# Editing an antibody Fv against Tail protein X

The target, Tail protein X: MQVMAEQGDTLDAICYRYYGALAGALEAVLATNPHLAELGAILPTGTPVELPNQVEQATDTQMIQLWD

The starting Fv: VH: DVQLVEPGAELVQPGASVKMSCKASGYTFTSYWMNWEKQRPGKGLEWIGQIYPGLGNTNYDDKFKSKATLTIDTSSNTAYMQLSSLTSEDSAVYYCTRDEWKNMDYWGQGTSVTVSS VL: DIVMTQSQKFMSTSVGDRVSITCKASQNVNKFLAWYQQKPGQSPKALIYLASTRHTGVPDRFTGSGSGTDFTLTISNVQSEDLADYFCLQIYGQPLTFGGGTKLEIK

Predicted complex (target, then binder):
């Protein structure tokens, strides 16, 4: 699933907005979007971000599914 | 102004179910997670789960997966929580909260559920 | 689950004092820690998010600090209106978990 950064978005804001948690989600999204780590804390408005459908939470191995 | 409106009180019998509402206004309902919390005296606050109205997906604390069901109605900007198979352990105040990705910034007034006997 | 511990359940203070309320996480939650104030008979209100950022309208006497596992809410120049239950919330991992709370009272 591809989403666009809104004005003032950080990657962790986008991760929380769509997954409802940060543990494991941030790592999975960075692995899917390796260039985003170089863009700084606040992403340019309209930056495309690819979101994997499922992520595994690092804290308790629970899967978080974004969509069916 | 953001508002989350919950009913004030529910008195229910053991073994029954209760469905409580949380009517949202003053913001784009489909753009924020709606969370639900349980507060018992002496036990503090417990997160039950969340629903994202824009996608309809849910996450639950495992302790509540067989107890609580979260639903939404986007036409009325209302979130619902149904609690099933009620016992005295379910007597509590239940809050709905808007999640602004870093913070539960708005809280409903709470629904006080009392399970008789 | 990430357990959030507030070791002080009750604290007594006087107007004008400085008090510190601690919250300890069982795992690293980075800065994804929020603080709430709950007055008797009211819903909780947001105070601090991202460990140290004050929510809109919160007085400067409320400061949050810490990261990782050890977090502190400091109330300087305590006012009578600050009498409440204070608790933390981690939003790093699911389930989201709250501290047990610290009730602040005036002597």
């Amino acid at each position: 699933m591809q989403v666009m950064a809104e004005q003032g978005d950080t990657l962790d804001a986008i991760c929380y907005r769509y997954y409802g948690a940060l543990a494991g989600a941030l790592e999975a999204v960075l692995a899917t979007n390796p260039h985003l780590a170089e863009l700084g804390a606040i992403l340019p408005t309209g930056t495309p971000v690819e979101l994997p459908n499922q992520v595994e939470q690092a804290t308790d191995t629970q899967m978080i599914q974004l969509w069916d | 102004d953001v508002q989350l409106v919950e009913p004030g009180a529910e008195l229910v019998q053991p073994g029954a179910s209760v469905k409580m509402s949380c009517k949202a206004s003053g913001y784009t309902f489909t753009s924020y997670w709606m969370n639900w919390e349980k507060q018992r005296p002496g036990k503090g606050l417990e997160w039950i789960g969340q629903i994202y109205p824009g996608l309809g997906n849910t996450n639950y604390d495992d302790k509540f997966k067989s107890k609580a069901t979260l639903t939404i109605d986007t036409s009325s900007n209302t979130a619902y929580m149904q609690l099933s198979s009620l016992t005295s352990e379910d007597s509590a105040v239940y809050y709905c909260t808007r999640d602004e990705w870093k913070n539960m910034d708005y809280w409903g007034q709470g629904t006080s559920v009392t399970v008789s006997s | 689950d990430i357990v959030m511990t507030q070791s002080q359940k009750f604290m007594s203070t006087s107007v004008g004092d400085r008090v510190s309320i601690t919250c300890k996480a069982s795992q690293n939650v980075n800065k994804f820690l929020a603080w709430y104030q709950q007055k008797p008979g009211q819903s909780p209100k947001a105070l601090i998010y991202l460990a140290s950022t004050r929510h809109t309208g919160v007085p400067d006497r409320f400061t949050g600090s810490g990261s990782g596992t050890d977090f502190t809410l400091t109330i300087s120049n305590v006012q009578s209106e600050d009498l409440a239950d204070y608790f933390c919330l981690q939003i790093y991992g699911q389930p989201l978990t709250f501290g047990g709370g610290t009730k602040l009272e005036i002597k």

The site covers a helical stretch of the target from Asp12 to Tyr19, the loop from Gly20 to Ala23, and a patch around Gln57 and Thr59. Antibody residues are labelled heavy or light, and numbering runs sequentially along each chain. Nothing is measured in a lab: structures are predicted, and each effect is judged by how the model rates the interface. Each mutant is compared with the parent, the best design so far.

## Mutant 1

Q: What happens with glutamate in place of heavy Asp99 and alanine in place of heavy Trp101?

A: The mutant ranks worse. In the parent's CDR-H3, Asp99 hydrogen-bonds to target Tyr16, while Trp101 covers target Asp12, Ala13 and Tyr16. Alanine probably leaves that surface bare, but the mutant has no reliable pose and the edits are not separated.

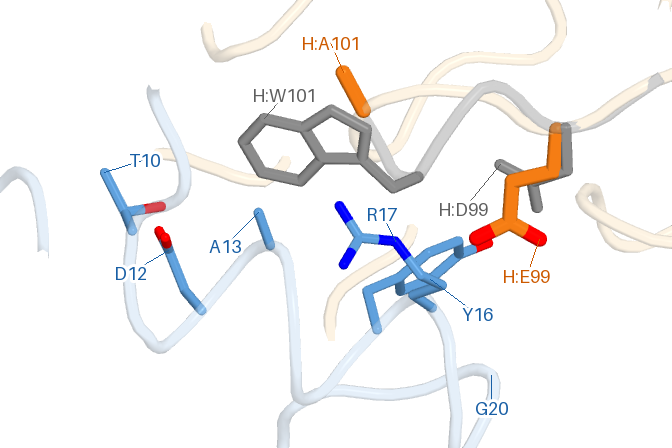
Heavy Ala101 and Glu99 overlaid on the parent's pose near target Asp12, Ala13 and Tyr16, with old side chains gray, new ones orange and target residues blue. Here and below, any dashes link polar atoms that lie close in one sampled model; a bond that most other predictions lack is treated as absent in the text.

## Mutant 2

Q: What about glutamate in place of heavy Tyr52 and asparagine in place of heavy Trp101?

A: Predicted affinity is lower. Heavy Tyr52, in CDR-H2, only grazes target Arg17, so losing the broad tryptophan ring may matter more. The model cannot place this mutant confidently.

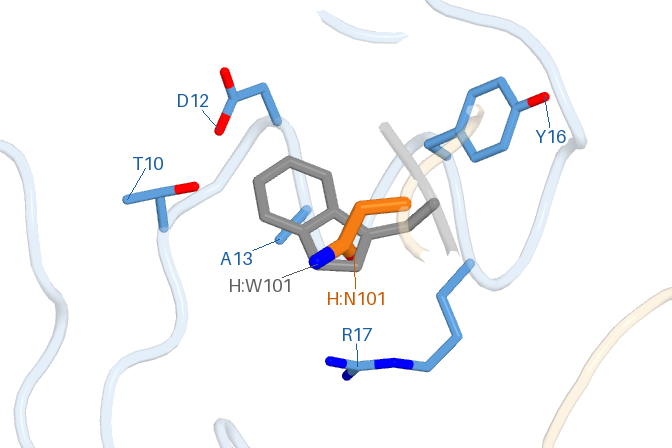
Heavy Asn101 overlaid on the parent's pose near target Asp12, Ala13 and Tyr16.

## Mutant 3

Q: How do serine in place of heavy Asn57 and asparagine in place of light Gln94 fare?

A: Together they are expected to hurt. Heavy Asn57 is peripheral, whereas light Gln94, in CDR-L3, hydrogen-bonds to the backbone of target Gly20. A shorter amide may not reach it, though the new contacts are uncertain.

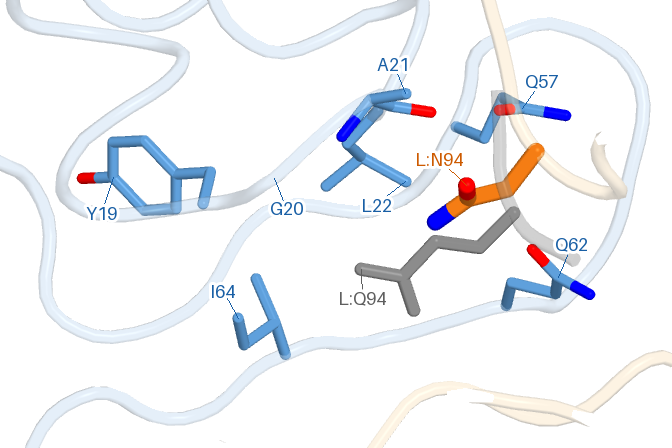
Light Asn94 near target Gly20, Ala21 and Gln57.

## Mutant 4

Q: What follows from threonine in place of heavy Gln50 and leucine in place of heavy Trp101?

A: This scores below the parent. Heavy Gln50 merely brushes target Tyr19 and Gly20. Leucine is hydrophobic but lacks tryptophan's flat face, a possible cost that no dependable pose confirms.

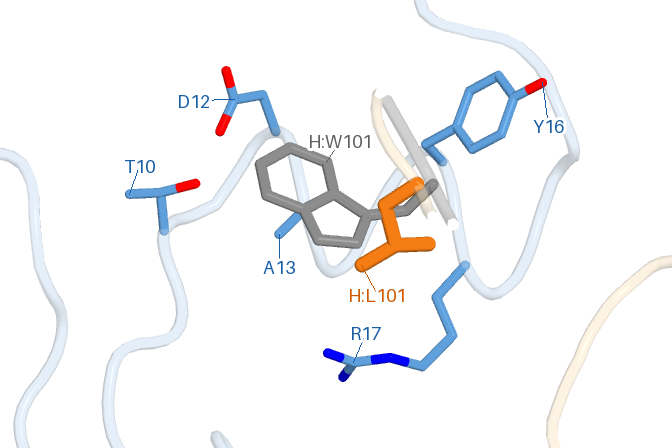
Heavy Leu101 overlaid on the parent's pose near target Ala13 and Tyr16.

## Mutant 5

Q: What about glutamate in place of heavy Asp99 with phenylalanine in place of heavy Trp101?

A: The pair is predicted to diminish binding. Charge and aromatic character survive, but both side chains beside target Tyr16 change size. Fit may therefore matter here, although the new arrangement is unresolved.

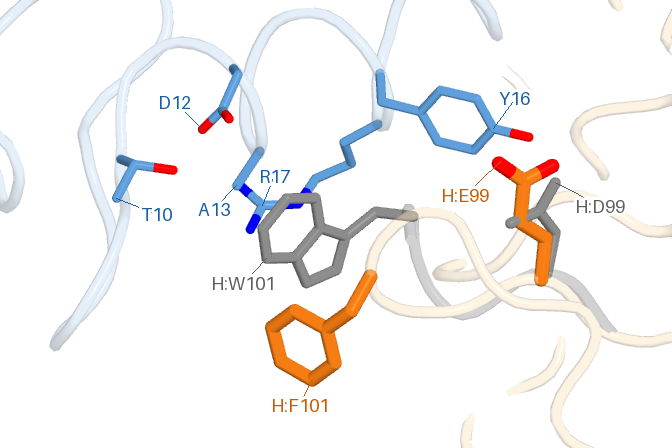
Heavy Phe101 and Glu99 overlaid on the parent's pose near target Asp12 and Tyr16.

## Mutant 6

Q: What does methionine in place of light Gln94 do?

A: It ranks worse. Methionine has roughly glutamine's length but no amide to bond with the backbone of target Gly20. No clear pose emerges, yet this lone edit suggests that the polar tip matters.

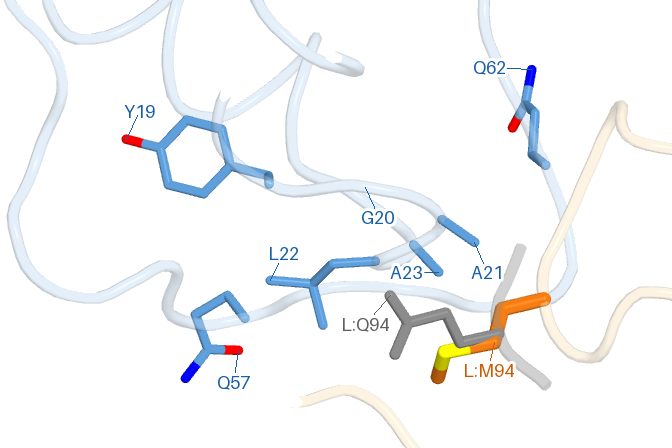
Light Met94 near target Gly20, Ala21 and Gln57.

## Mutant 7

Q: How do tyrosine in place of heavy Trp33 and tryptophan in place of light Ile91 fare?

A: Predicted affinity is lower. Heavy Trp33, in CDR-H1, hydrogen-bonds to the backbone of target Tyr16 and Arg17, while light Ile91 rests against target Tyr16. The incoming tryptophan could crowd that residue, but without a trustworthy pose this is conjecture.

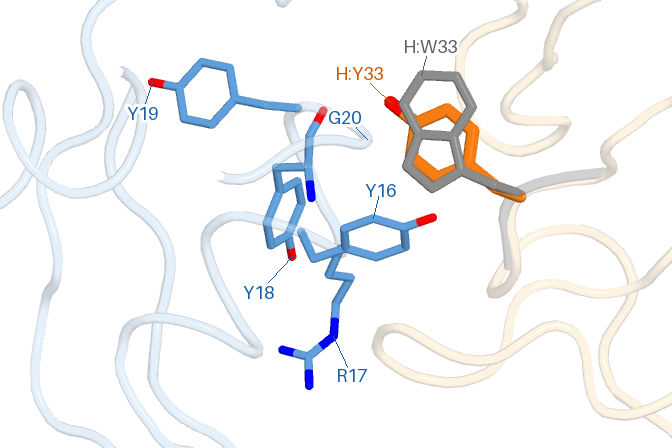
Heavy Tyr33 overlaid on the parent's pose near target Tyr16 and Arg17.

## Mutant 8

Q: What happens with phenylalanine in place of both heavy Asp99 and light Tyr92?

A: The edits are expected to hurt. Phenylalanine cannot reproduce the hydrogen bond from heavy Asp99 to target Tyr16. Light Tyr92, which lies against target Leu22, Ala23 and Thr59, loses its hydroxyl. The placement is uncertain, and either loss could contribute.

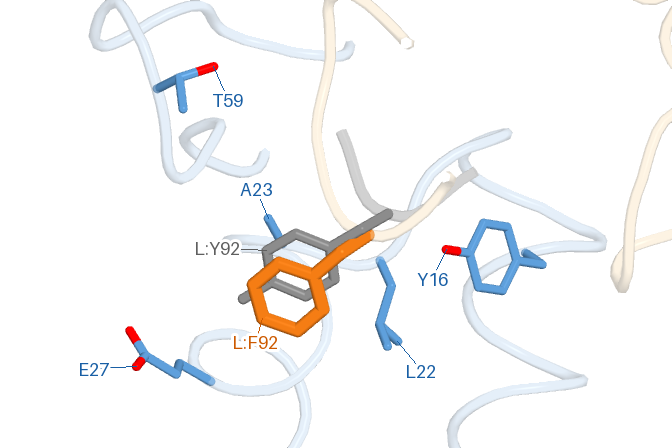
Light Phe92 near target Leu22, Ala23 and Thr59.

## Mutant 9

Q: What about tyrosine in place of light Ile91 and tryptophan in place of light Tyr92?

A: The mutant scores below the parent. Enlarging these CDR-L3 neighbours may overfill the space by target Tyr16 and Leu22, though the model offers no firm pose to check.

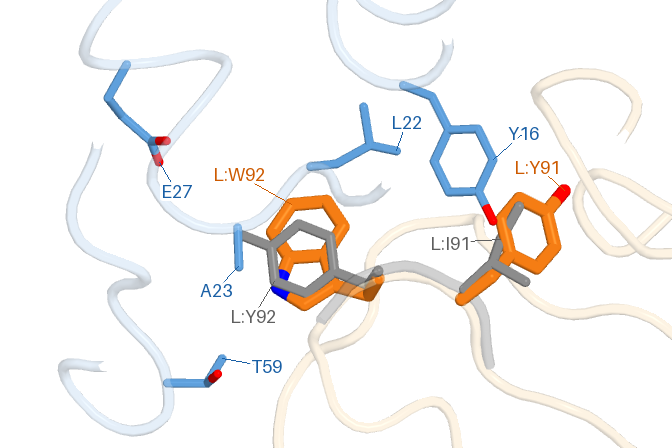
Light Tyr91 and Trp92 overlaid on the parent's pose near target Tyr16, Leu22 and Ala23.

## Mutant 10

Q: What does tyrosine in place of light Phe32 do?

A: It is predicted to boost binding, and this mutant becomes the parent. The CDR-L1 ring still sits against target Asp12 and Leu22, and now also hydrogen-bonds to Asp12. Pairing a hydroxyl with that carboxylate likely explains the gain, even as heavy Trp33 loses contact with target Tyr19.

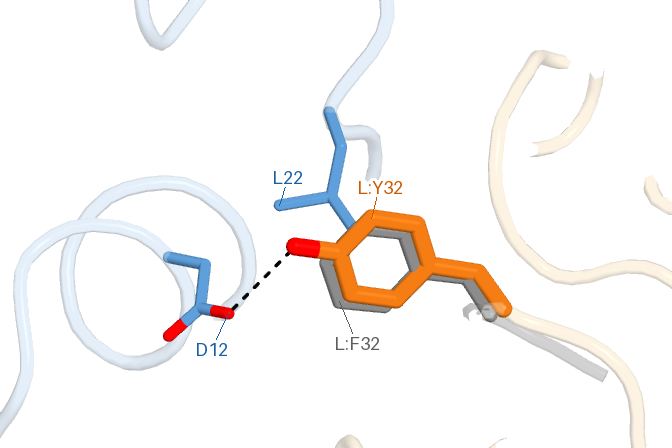
Light Tyr32 near target Asp12 and Leu22.

## Mutant 11

Q: What follows from glutamate in place of heavy Asp99 and threonine in place of light Tyr32?

A: The mutant ranks worse. Heavy Glu99 keeps the bond to target Tyr16, but the small light Thr32 makes no stable contact, so it is the likelier cause. The Fv shifts, gaining heavy-chain hydrogen bonds to target Tyr16 and Tyr18 while losing the bond to the Arg17 backbone and some light-chain packing at target Thr59.

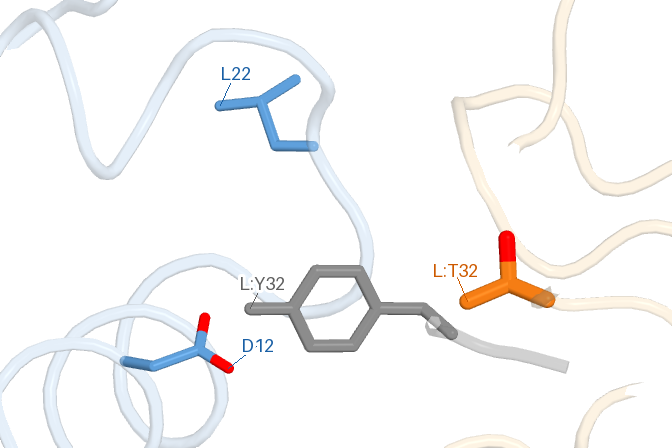
Light Thr32 with target Asp12 and Leu22.

## Mutant 12

Q: How does alanine in place of light Tyr92 fare?

A: Predicted affinity is lower. Alanine keeps the backbone hydrogen bond to target Ala23 and meets target Trp67, but loses the bond to Leu22 and the ring's packing. The pose moves, and light Ile2 and Gln27 leave target Thr59, suggesting that the ring helps seat the light chain.

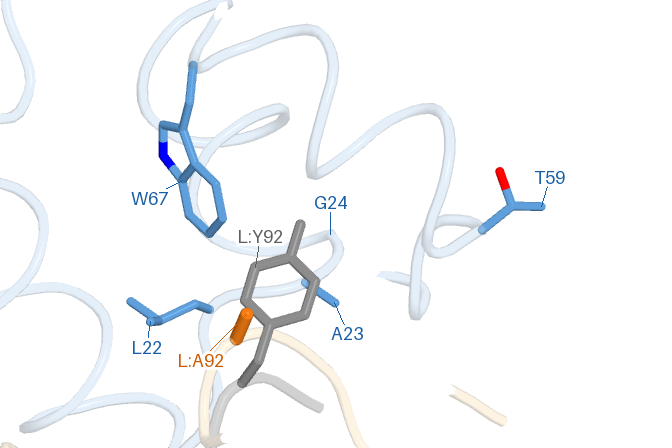
Light Ala92 with target Leu22, Ala23, Thr59 and Trp67.

## Mutant 13

Q: What happens with tyrosine in place of heavy Trp33 and glutamine in place of light Ile91?

A: The mutant ranks far better and becomes the parent. Light Gln91 replaces nonpolar contact with a hydrogen bond to target Tyr16. Heavy Tyr33 lies against target Tyr16 and Arg17, keeping the bond to the Arg17 backbone but not to that of Tyr16. Elsewhere, heavy Tyr52 gains a hydrogen bond to target Arg17, and light Gln94 settles against target Gly20.

Heavy Tyr33 also appears in mutant 7, which hints that its partner at light 91 matters. However, the parents differ too, so neither edit can take sole credit.

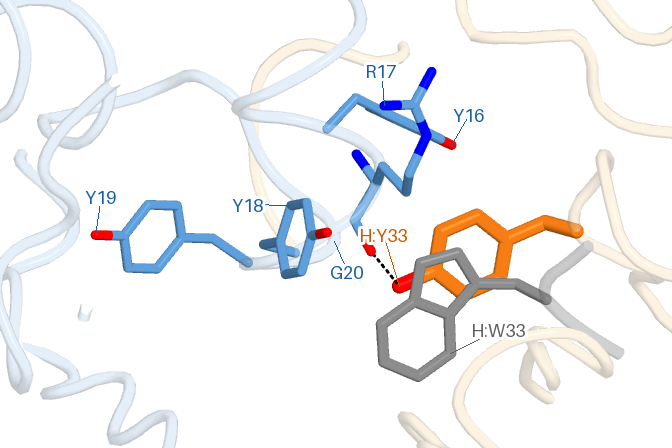
Heavy Tyr33 near target Tyr16, Arg17 and Gly20.

## Mutant 14

Q: What about phenylalanine in place of heavy Trp101 and leucine in place of light Gln94?

A: This scores below the parent. Heavy Phe101 still covers target Asp12 and Ala13 but misses Tyr16, and light Leu94 gives up the hydrogen bonds to the backbone of target Tyr19 and Gly20. Heavy Tyr33 and Asn59 bond to that backbone instead, apparently without compensating, while heavy Tyr52 loses its bond to target Arg17.

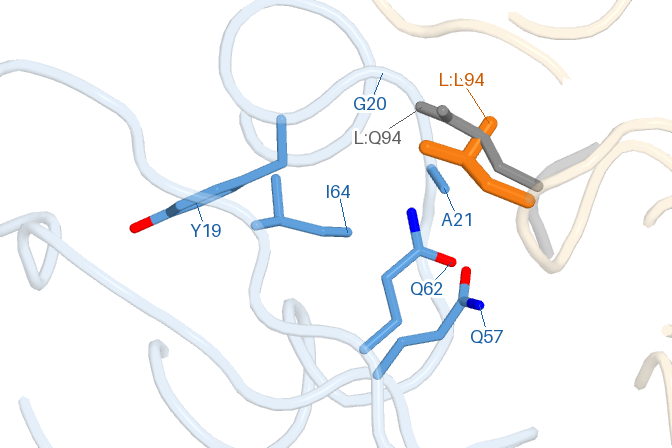
Light Leu94 near target Tyr19, Gly20 and Ala21.

## Mutant 15

Q: What does tyrosine in place of light Gln94 do?

A: Predicted affinity is far lower. A bulky, rigid ring probably cannot meet the backbone of target Tyr19 and Gly20 as the flexible glutamine does. The model settles on no convincing pose.

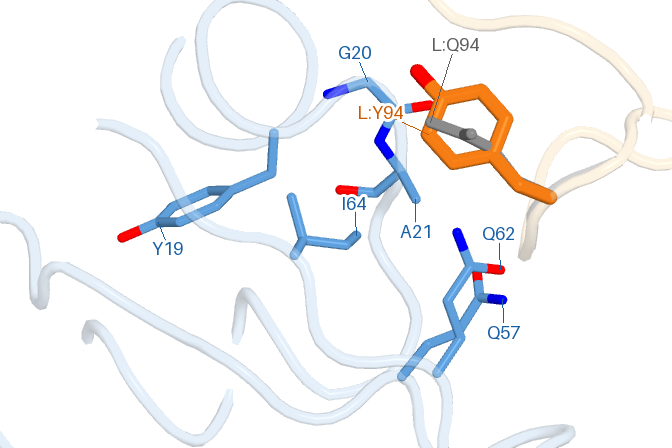
Light Tyr94 overlaid on the parent's pose near target Tyr19, Gly20 and Gln57.

## Mutant 16

Q: How does threonine in place of light Gln94 fare?

A: It ranks far worse. Threonine is polar but short and branched, so it probably falls short of the backbone at target Tyr19 and Gly20. Its contacts cannot be assigned reliably.

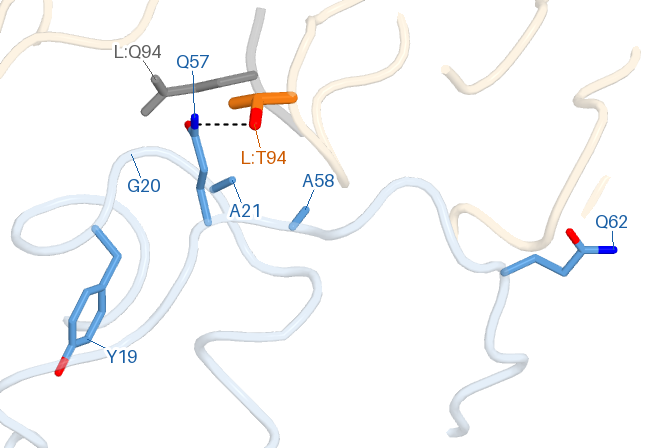
Light Thr94 near target Tyr19, Gly20 and Gln57.

## The overall best

Mutant 13 ranks far better than the start, carrying heavy Tyr33, light Tyr32 and light Gln91. Its interface is predicted with moderate confidence.

Its sequence: VH: DVQLVEPGAELVQPGASVKMSCKASGYTFTSYYMNWEKQRPGKGLEWIGQIYPGLGNTNYDDKFKSKATLTIDTSSNTAYMQLSSLTSEDSAVYYCTRDEWKNMDYWGQGTSVTVSS VL: DIVMTQSQKFMSTSVGDRVSITCKASQNVNKYLAWYQQKPGQSPKALIYLASTRHTGVPDRFTGSGSGTDFTLTISNVQSEDLADYFCLQQYGQPLTFGGGTKLEIK

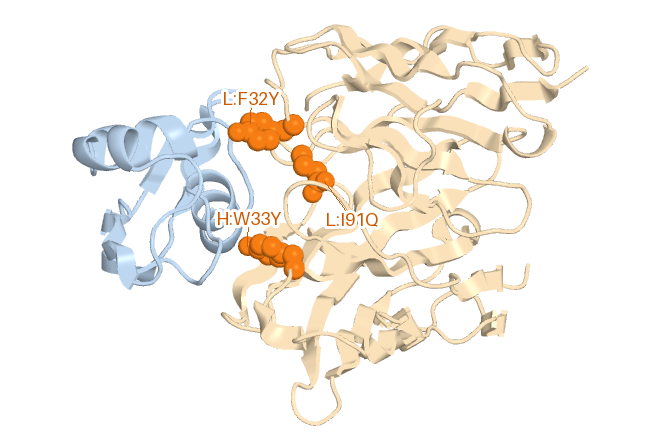
The whole final complex, with the target pale blue, the Fv pale orange and side chains that differ from the start as orange spheres.

## What this target wants

Along the target's helix, the predictions favor aromatic cover combined with polar partners. Heavy Trp101 spans target Asp12, Ala13 and Tyr16, while heavy Asp99 and light Gln91 hydrogen-bond to that tyrosine. Light Tyr32 offers target Asp12 a hydroxyl, and heavy Tyr33 and Tyr52 engage target Arg17.

Along the loop, they favor tyrosine at light 92, against target Leu22, Ala23 and Thr59, and glutamine's long, amide-tipped side chain at light 94 to reach the target's backbone.

They argue most clearly against methionine, tyrosine or threonine at light 94 and alanine at light 92. Smaller residues at heavy 101 or light 32, replacements for heavy Asp99 and large rings at light 91 also look unfavorable, though that evidence comes only from paired edits.